Design review of a nanobody against a Microbacteriaceae glutaminase

The target was a glutaminase from Microbacteriaceae: MDETPSEQVRRLVARSIEALEAQNVHDEALGVMREPRGFSVFKTAPMIVPAGRAWRLGVLLVDRSGGVYETGDVTRAIEPLRAVTNRSAEAEARRDDRRAAARGKFPEGEVVNHRYAPLALDDESLAAGSGPLEVRDGAVVVHWDRSSPGRGVSTLDRYLADRVSVLTLD

The starting nanobody, numbered sequentially along its chain, was: QVQLQESGGGLVQPGGSLRLSCAASGDIDSILEAGWYRQSPGKQRELVATIRSQSRIVHVYSVKGRFTISRENAKNAWYLQMNSLKPEDTGVYYCHALLDNGKFSWGQGTQVTVSS

A model of the two together, with the target as the first chain:
Amino acid sequence: MDETPSEQVRRLVARSIEALEAQNVHDEALGVMREPRGFSVFKTAPMIVPAGRAWRLGVLLVDRSGGVYETGDVTRAIEPLRAVTNRSAEAEARRDDRRAAARGKFPEGEVVNHRYAPLALDDESLAAGSGPLEVRDGAVVVHWDRSSPGRGVSTLDRYLADRVSVLTLD
Amino acid sequence: QVQLQESGGGLVQPGGSLRLSCAASGDIDSILEAGWYRQSPGKQRELVATIRSQSRIVHVYSVKGRFTISRENAKNAWYLQMNSLKPEDTGVYYCHALLDNGKFSWGQGTQVTVSS
Repeated sequence: MDETPSEQVRRLVARSIEALEAQNVHDEALGVMREPRGFSVFKTAPMIVPAGRAWRLGVLLVDRSGGVYETGDVTRAIEPLRAVTNRSAEAEARRDDRRAAARGKFPEGEVVNHRYAPLALDDESLAAGSGPLEVRDGAVVVHWDRSSPGRGVSTLDRYLADRVSVLTLD
Repeated sequence: QVQLQESGGGLVQPGGSLRLSCAASGDIDSILEAGWYRQSPGKQRELVATIRSQSRIVHVYSVKGRFTISRENAKNAWYLQMNSLKPEDTGVYYCHALLDNGKFSWGQGTQVTVSS
């Protein structure tokens, strides 16, 4: 009964990967923004370049090697339609991300995660809090409700089990 | 921003059926994933079902075979067909959307009560 928090995370992530692989669950692309380069009219356009693949499990991304990330932004590799009405800064930033992903070498329409952050999973980091993860009473918990007035908290065990189950085919 | 409005809740006897609807408005192009959560008294919200594309329907294991999610993109709406309802399905049902900035948008909730 002396599993450390880091050992707990590794075990639960491995269980999740096994379940996702057994059902051939579709993963999503990871991408990294390549900054514009050049001068004046020769400046390259922003592009999101491929950087691997992961399953998106709510607020977490999990890759096949056991890497865990906090989700960032999600876009699609498809050129946006020319809209004439919606001009908010947020809407324009979203369209810029789609253009950047469309310039990348992704399949058309691919779901692309970017601005995600790797999580430190050693015992010291988990004890101090690692993104949405922290230790409570010896168990790792996930703060999964970033958008709601009340904060949602689940054990990592329950959180991953629920998220894997919603990705299984019926 | 995206606004969500649920409808279709109500009181039903065990074994009965209900169909919940969620209508979305606002910046609907930002919606990547649509779904439903529920909250029973004294419990936290739990995931019921999500749908990422027209060809993919996923459910939480506890409701597999009884609840079906579907999405109608032309109407910016998605639905939860709830069959074989049990008293433990009682709770407030919230539609939700995962947006392309990683944030969730939530509806106000609709009450489902299953009792004899």

All structures and binding outcomes described here were computed, and none was measured.

The first trial concerned Ile57Val/Asp100Ser, and predicted binding worsened. In the binder's CDR3, Asp100 had made a backbone hydrogen bond with target Val74 and a salt bridge with target Arg94, while Ile57 in CDR2 had no stable partner. The variant could not be placed reliably on the target. Serine cannot form that salt bridge, but the effects of the two edits could not be separated.

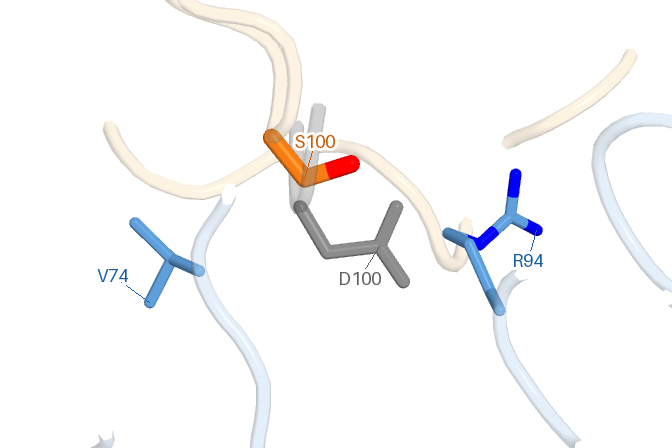
Asp100Ser beside target Val74 and Arg94, with the old side chain in gray, the new one in orange and target residues in blue. Dashes in these pictures mark polar contacts in a single prediction; the text follows the consensus of the predictions, so the two can differ.

Lys103Arg left the binder's modelled hold looser than that of the parent sequence, still the starting design. Lys103 in CDR3 had only grazed target Ser147, and with arginine no dependable binding arrangement emerged. The edit preserved the positive charge, and so faint a contact did not explain the loss.

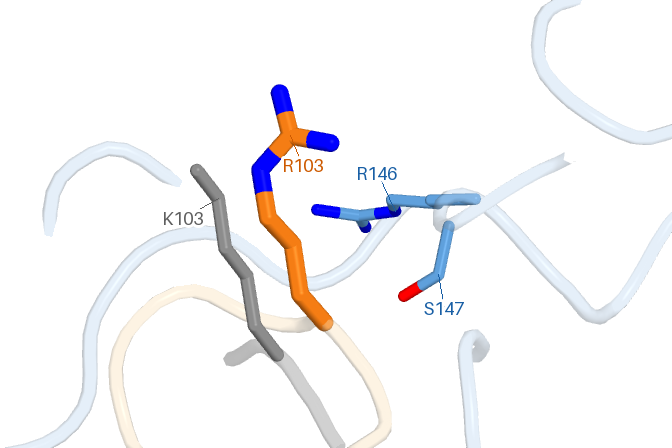
Lys103Arg with target Arg146 and Ser147.

Glu33Val/Asp100Glu seemed to diminish predicted affinity greatly. Each edit altered a salt bridge, one from Glu33 in CDR1 to target Arg56 and the other from binder Asp100 to target Arg94. Valine removed a charge and glutamate carried one farther from the backbone. Either might have spoiled an arginine pairing, but the resulting complex was too uncertain to show which.

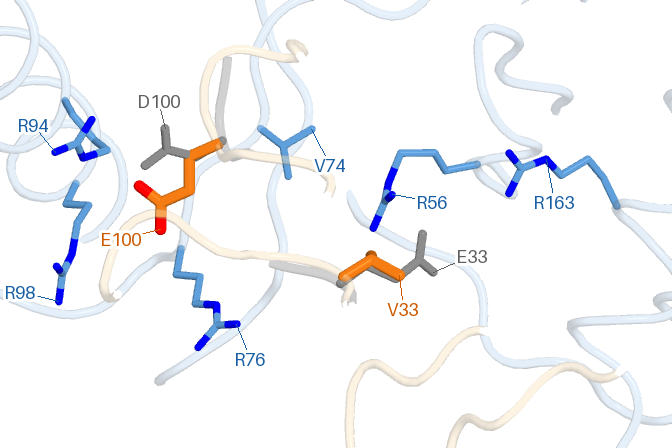
Glu33Val/Asp100Glu laid onto the parent's pose, with target residues including Arg56, Val74 and Arg94.

The computed call for Val58Gly/Asp100Thr was that binding went up sharply. Binder Thr100 kept the backbone hydrogen bond with target Val74 but gave up the salt bridge to Arg94. In CDR2, Gly58 brushed target Val166, where valine had made no lasting contact. Nearby, binder His59 and Lys64 gained hydrogen bonds to target Ser165, and binder Val60 settled against target Asp162. Glycine may have let this stretch lie closer to the target helix, although the trial did not isolate it. The variant became the parent sequence.

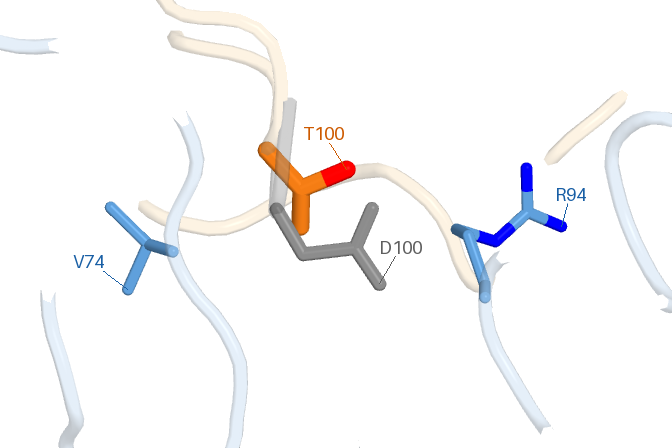
Asp100Thr with target Val74 and Arg94.

The Gly58Ile variant's predicted grip was far looser than before. The light touch on target Val166 disappeared, along with the hydrogen bond from binder His59 to target Ser165. Binder Arg45 and Arg56 also came away from target Trp144 and His26, respectively. Such scattered losses suggested that a bulky branched residue here changed how the whole nanobody sat.

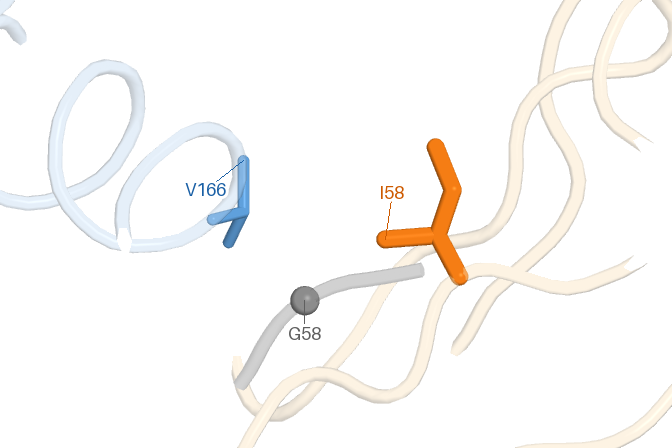
Gly58Ile near target Val166, with the old binder laid onto the new pose.

With Ser30Met/Thr100Ala, computed binding came out weaker than for the parent sequence. Met30 in CDR1 rested on target Arg94 as serine had, and binder Ala100 kept the backbone bond with target Val74. Binder Asp27 moved away from the like-charged target Glu90, which should if anything have helped. The contacts therefore did not account for the decline.

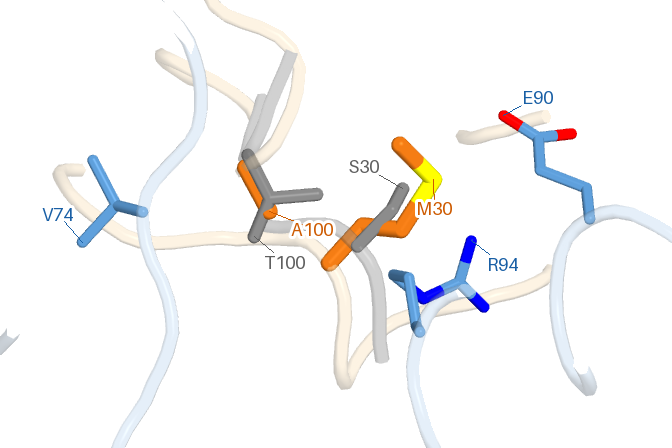
Ser30Met/Thr100Ala with target Val74, Glu90 and Arg94.

For Gly58Glu, the predicted consequence was much worse binding. Glutamate found no consistent partner. Binder Leu47 lost its packing against target Arg163 and Val166, and binder Arg56 left target His26, although binder Tyr61 picked up contact with Val166. Since a charged residue fared poorly just as a hydrophobic one had, the likely need was for glycine's small size or backbone freedom.

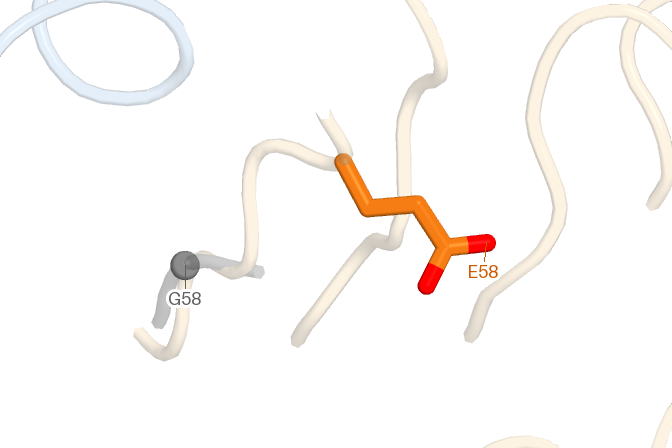
Gly58Glu, with the old binder laid onto the new pose and no target residue near enough to draw.

Ser53Asp left the modelled hold tighter than that of the parent sequence. Serine at this CDR2 position had no regular contact, whereas aspartate formed a salt bridge with target Arg76, a plausible source of the gain. Binder His59 also gained a hydrogen bond to target Asp170, and binder Phe104 met target Asp145. Binder Arg52 traded a hydrogen bond to the backbone of target Arg56 for packing against Leu167. The edit was carried forward.

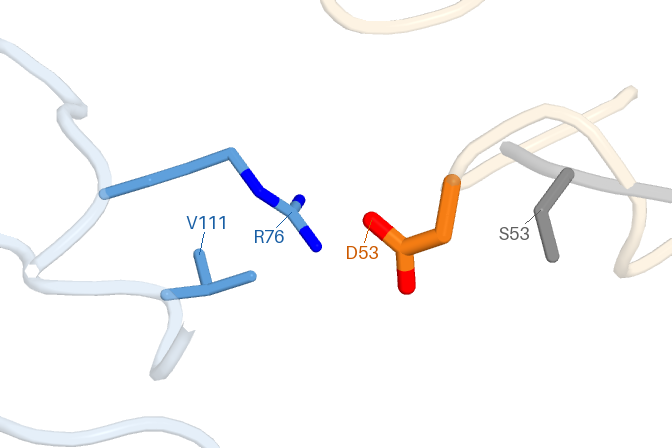
Ser53Asp with target Arg76 and Val111.

Arg52Thr/Gln54Asp appeared to enhance predicted affinity. In CDR2, Arg52 had paired with target Glu28 and leaned on Leu167, but it also lay near the positive target Arg56. Thr52 made none of these contacts. Binder Asp54, replacing an unengaged glutamine, joined Asp53 in pairing with target Arg76, and binder Thr50 came to rest on target Val166. Added attraction and reduced repulsion may both have contributed. Both edits entered the parent sequence.

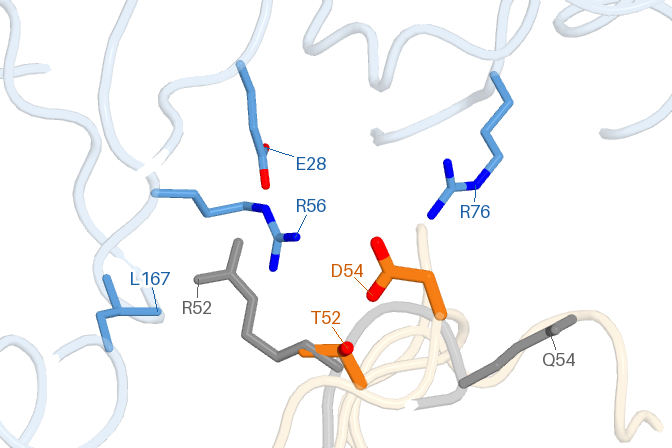
Arg52Thr/Gln54Asp with target Glu28, Arg56, Arg76 and Leu167.

The prediction for Glu33Tyr/Asp54Glu was that binding fell steeply. In the parent sequence, binder Glu33 now formed a salt bridge with target Arg163, and binder Asp54 with target Arg76. Tyrosine replaced a charge with a large neutral ring, while glutamate lengthened the other acid. Either could have upset the charge pairing, but there was no trustworthy model of the complex to inspect.

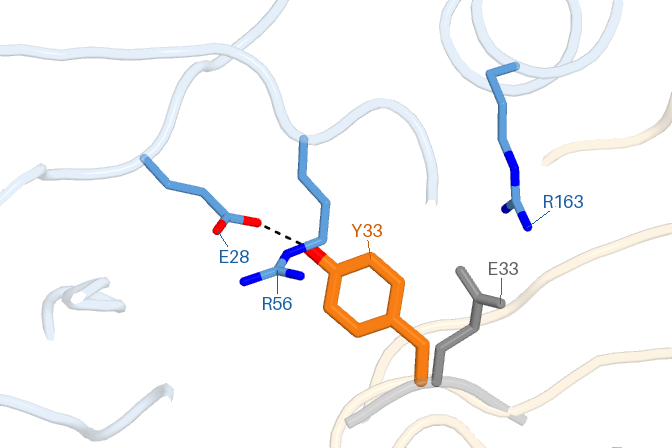
Glu33Tyr with target Glu28, Arg56 and Arg163.

The Thr50Glu/Lys103Arg variant's computed grip was looser than before. Position 50 in CDR2 exchanged its packing against target Val166 for a salt bridge with Arg163. Binder Glu33 switched from that arginine to target Arg56, which lost its contact with binder Leu32. Binder Arg103 only skimmed target Arg146 and Ser147. The new acid may simply have displaced an existing one, at the cost of nonpolar contact.

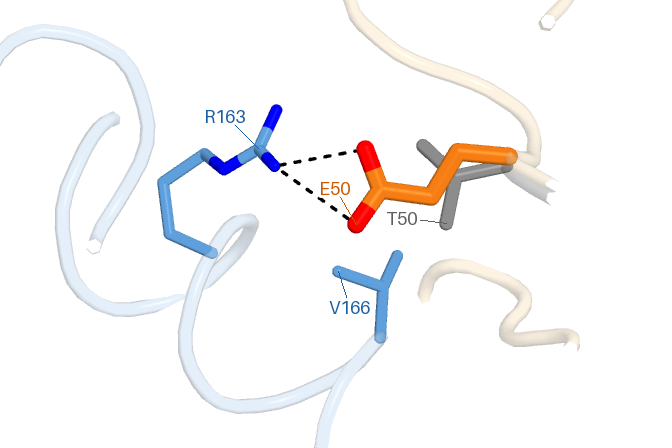
Thr50Glu with target Arg163 and Val166.

With Thr100Val, predicted binding came out about equal to that of the parent sequence. Valine kept the backbone hydrogen bond with target Val74 and added packing against Arg94. It has nearly the shape of threonine without the hydroxyl, which suggested that the hydroxyl contributed little. The parent sequence kept Thr100.

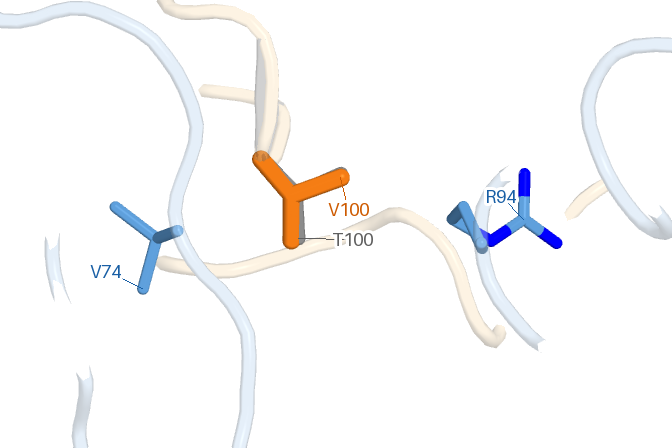
Thr100Val with target Val74 and Arg94.

When the edit was Thr100Pro, modelled binding worsened. The backbone bond with target Val74 was lost, leaving only glancing contact with Gly72 and Asp73. Binder Leu32 and Thr50 also lifted off target Arg56 and Val166, respectively. Proline lacks an amide hydrogen and restricts the backbone, so it was probably unsuited to pairing with this target strand.

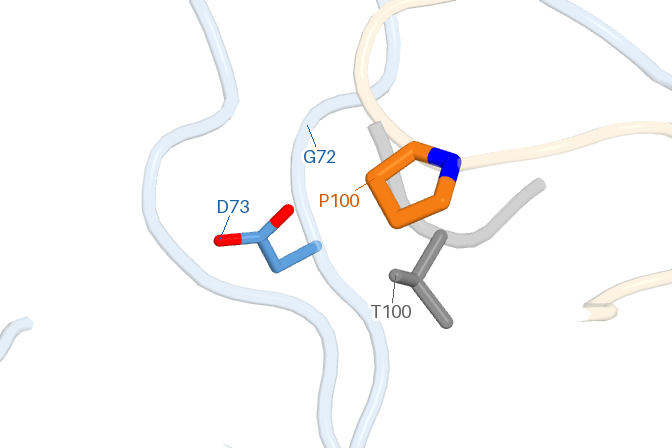
Thr100Pro near target Gly72 and Asp73, with the old binder laid onto the new pose.

Thr50Asn/Asp53Ala left the predicted hold looser than that of the parent sequence. Binder Asn50 still lay against target Val166, but Ala53 offered target Arg76 a backbone hydrogen bond in place of a salt bridge. Binder Glu33 shifted from target Arg163 to Arg56, near the like-charged Glu28, and binder Lys64 lost its hydrogen bond to target Leu169. The missing acid was a plausible cause, given the earlier gain from Ser53Asp, though asparagine may have shared the cost.

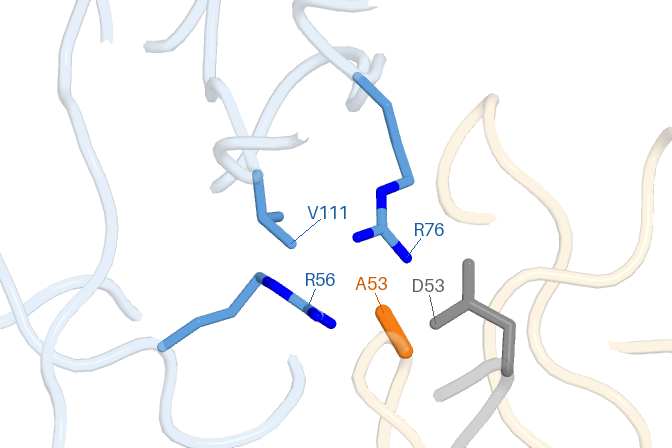
Asp53Ala with target Arg56, Arg76 and Val111.

Lys103Arg, tried alone on the current parent sequence, seemed to leave computed affinity intact. Arginine lightly touched target Arg146 and Ser147, while hydrogen bonds from binder Lys64 to target Leu169 and from binder Phe104 to target Ser147 dropped out. The edit was not kept. Its penalty in the starting design apparently depended on the surrounding sequence, and its neutrality here pointed to Thr50Glu as the likelier liability in Thr50Glu/Lys103Arg.

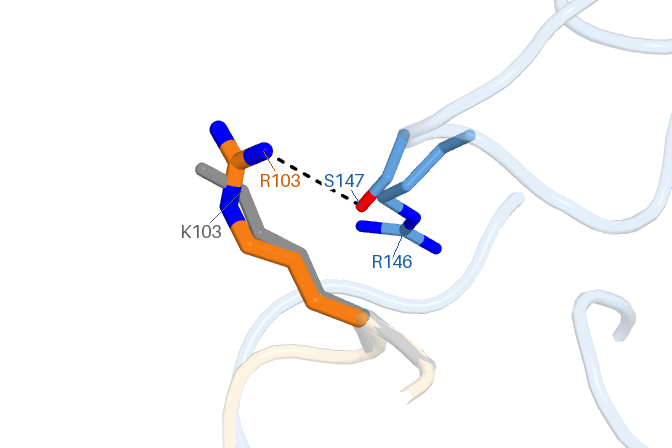
Lys103Arg beside target Arg146 and Ser147.

The call for Thr50Ile was that predicted binding stayed flat. Isoleucine sat against target Val166 as threonine had, and binder Lys64 lost its bond to the backbone of target Leu169. Both side chains branch close to the backbone and offer nonpolar surface, which may have been enough for this contact. Thr50 was retained.

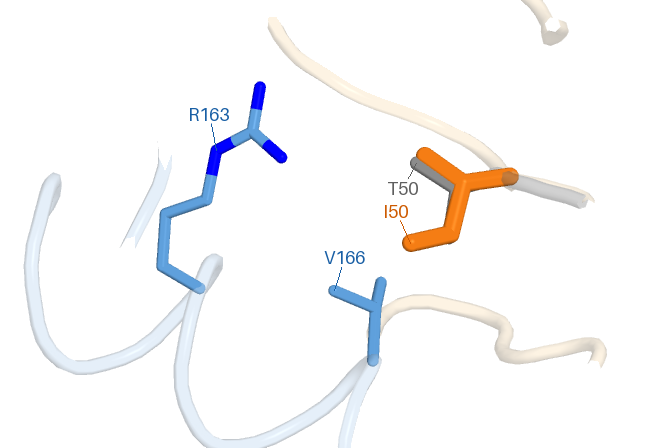
Thr50Ile with target Arg163 and Val166.

The Gly58Val variant's modelled grip was far looser than before. Glycine had just reached target Val166, and with the original valine restored the binder had no well-defined placement. This reversal isolated position 58 and supported the inference that glycine had been important in the gain from Val58Gly/Asp100Thr.

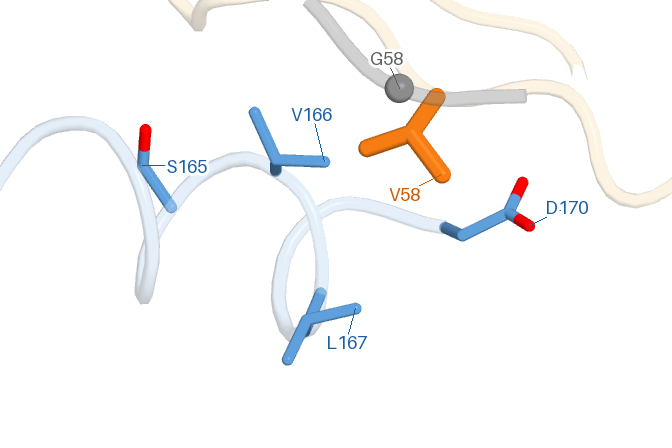
Gly58Val with target Ser165, Val166, Leu167 and Asp170.

With Asp29Glu/Gly58Met, predicted binding came out much weaker than for the parent sequence. Asp29 in CDR1 had made only marginal contact with target Arg94, as binder Gly58 had with target Val166, and the variant gave no credible complex. The loss of glycine was the likelier cause in light of the other replacements there, but Asp29Glu was never tried alone.

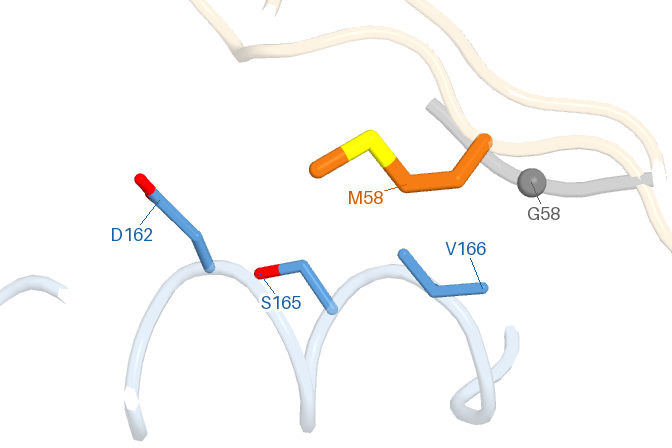
Gly58Met with target Asp162, Ser165 and Val166.

The best design overall carried Arg52Thr/Ser53Asp/Gln54Asp/Val58Gly/Asp100Thr. Its interface was modelled with confidence, and it was predicted to bind far better than the starting nanobody. Its sequence was: QVQLQESGGGLVQPGGSLRLSCAASGDIDSILEAGWYRQSPGKQRELVATITDDSRIGHVYSVKGRFTISRENAKNAWYLQMNSLKPEDTGVYYCHALLTNGKFSWGQGTQVTVSS

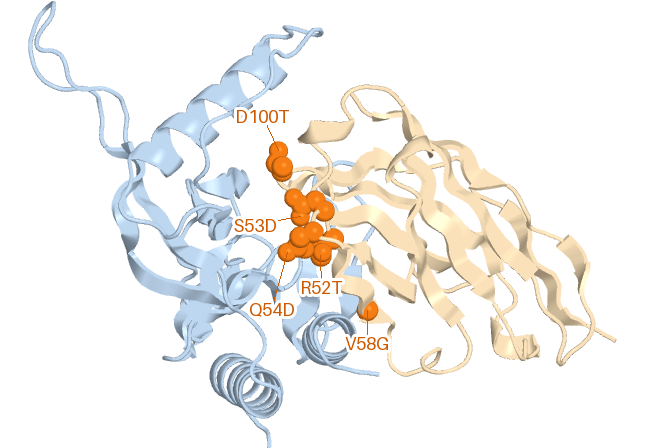
The whole final complex, with the target in pale blue, the binder in pale orange and side chains that differ from the start as orange spheres.

Taken together, the predictions favored acids placed against the target's arginines. Binder Asp53 and Asp54 paired with target Arg76, binder Glu33 with target Arg163, binder Asp27 with target Arg94, and binder Glu46 with target Arg158. Placement seemed to matter, since the acid at binder position 100 was dispensable alongside Gly58, and one at position 50 appeared to compete with Glu33.

The strongest preference was for glycine at binder position 58, beside the stretch where His59, Val60, Tyr61 and Lys64 met the target from Asp162 to Asp170. Binder position 100 favored a backbone able to hydrogen bond with target Val74, with threonine and valine serving about equally. At position 50, threonine or isoleucine suited target Val166. Binder Tyr37, Arg45, Phe104 and Trp106 gathered around target Trp144, and binder Leu32 and Leu47 added nonpolar packing, though none of these was tested by an edit.

The predictions argued most clearly against replacing binder Gly58 or putting proline at position 100. Less directly, because the evidence came largely from paired edits, they also favored keeping the acids at positions 33, 53 and 54 as they were and avoiding another at position 50.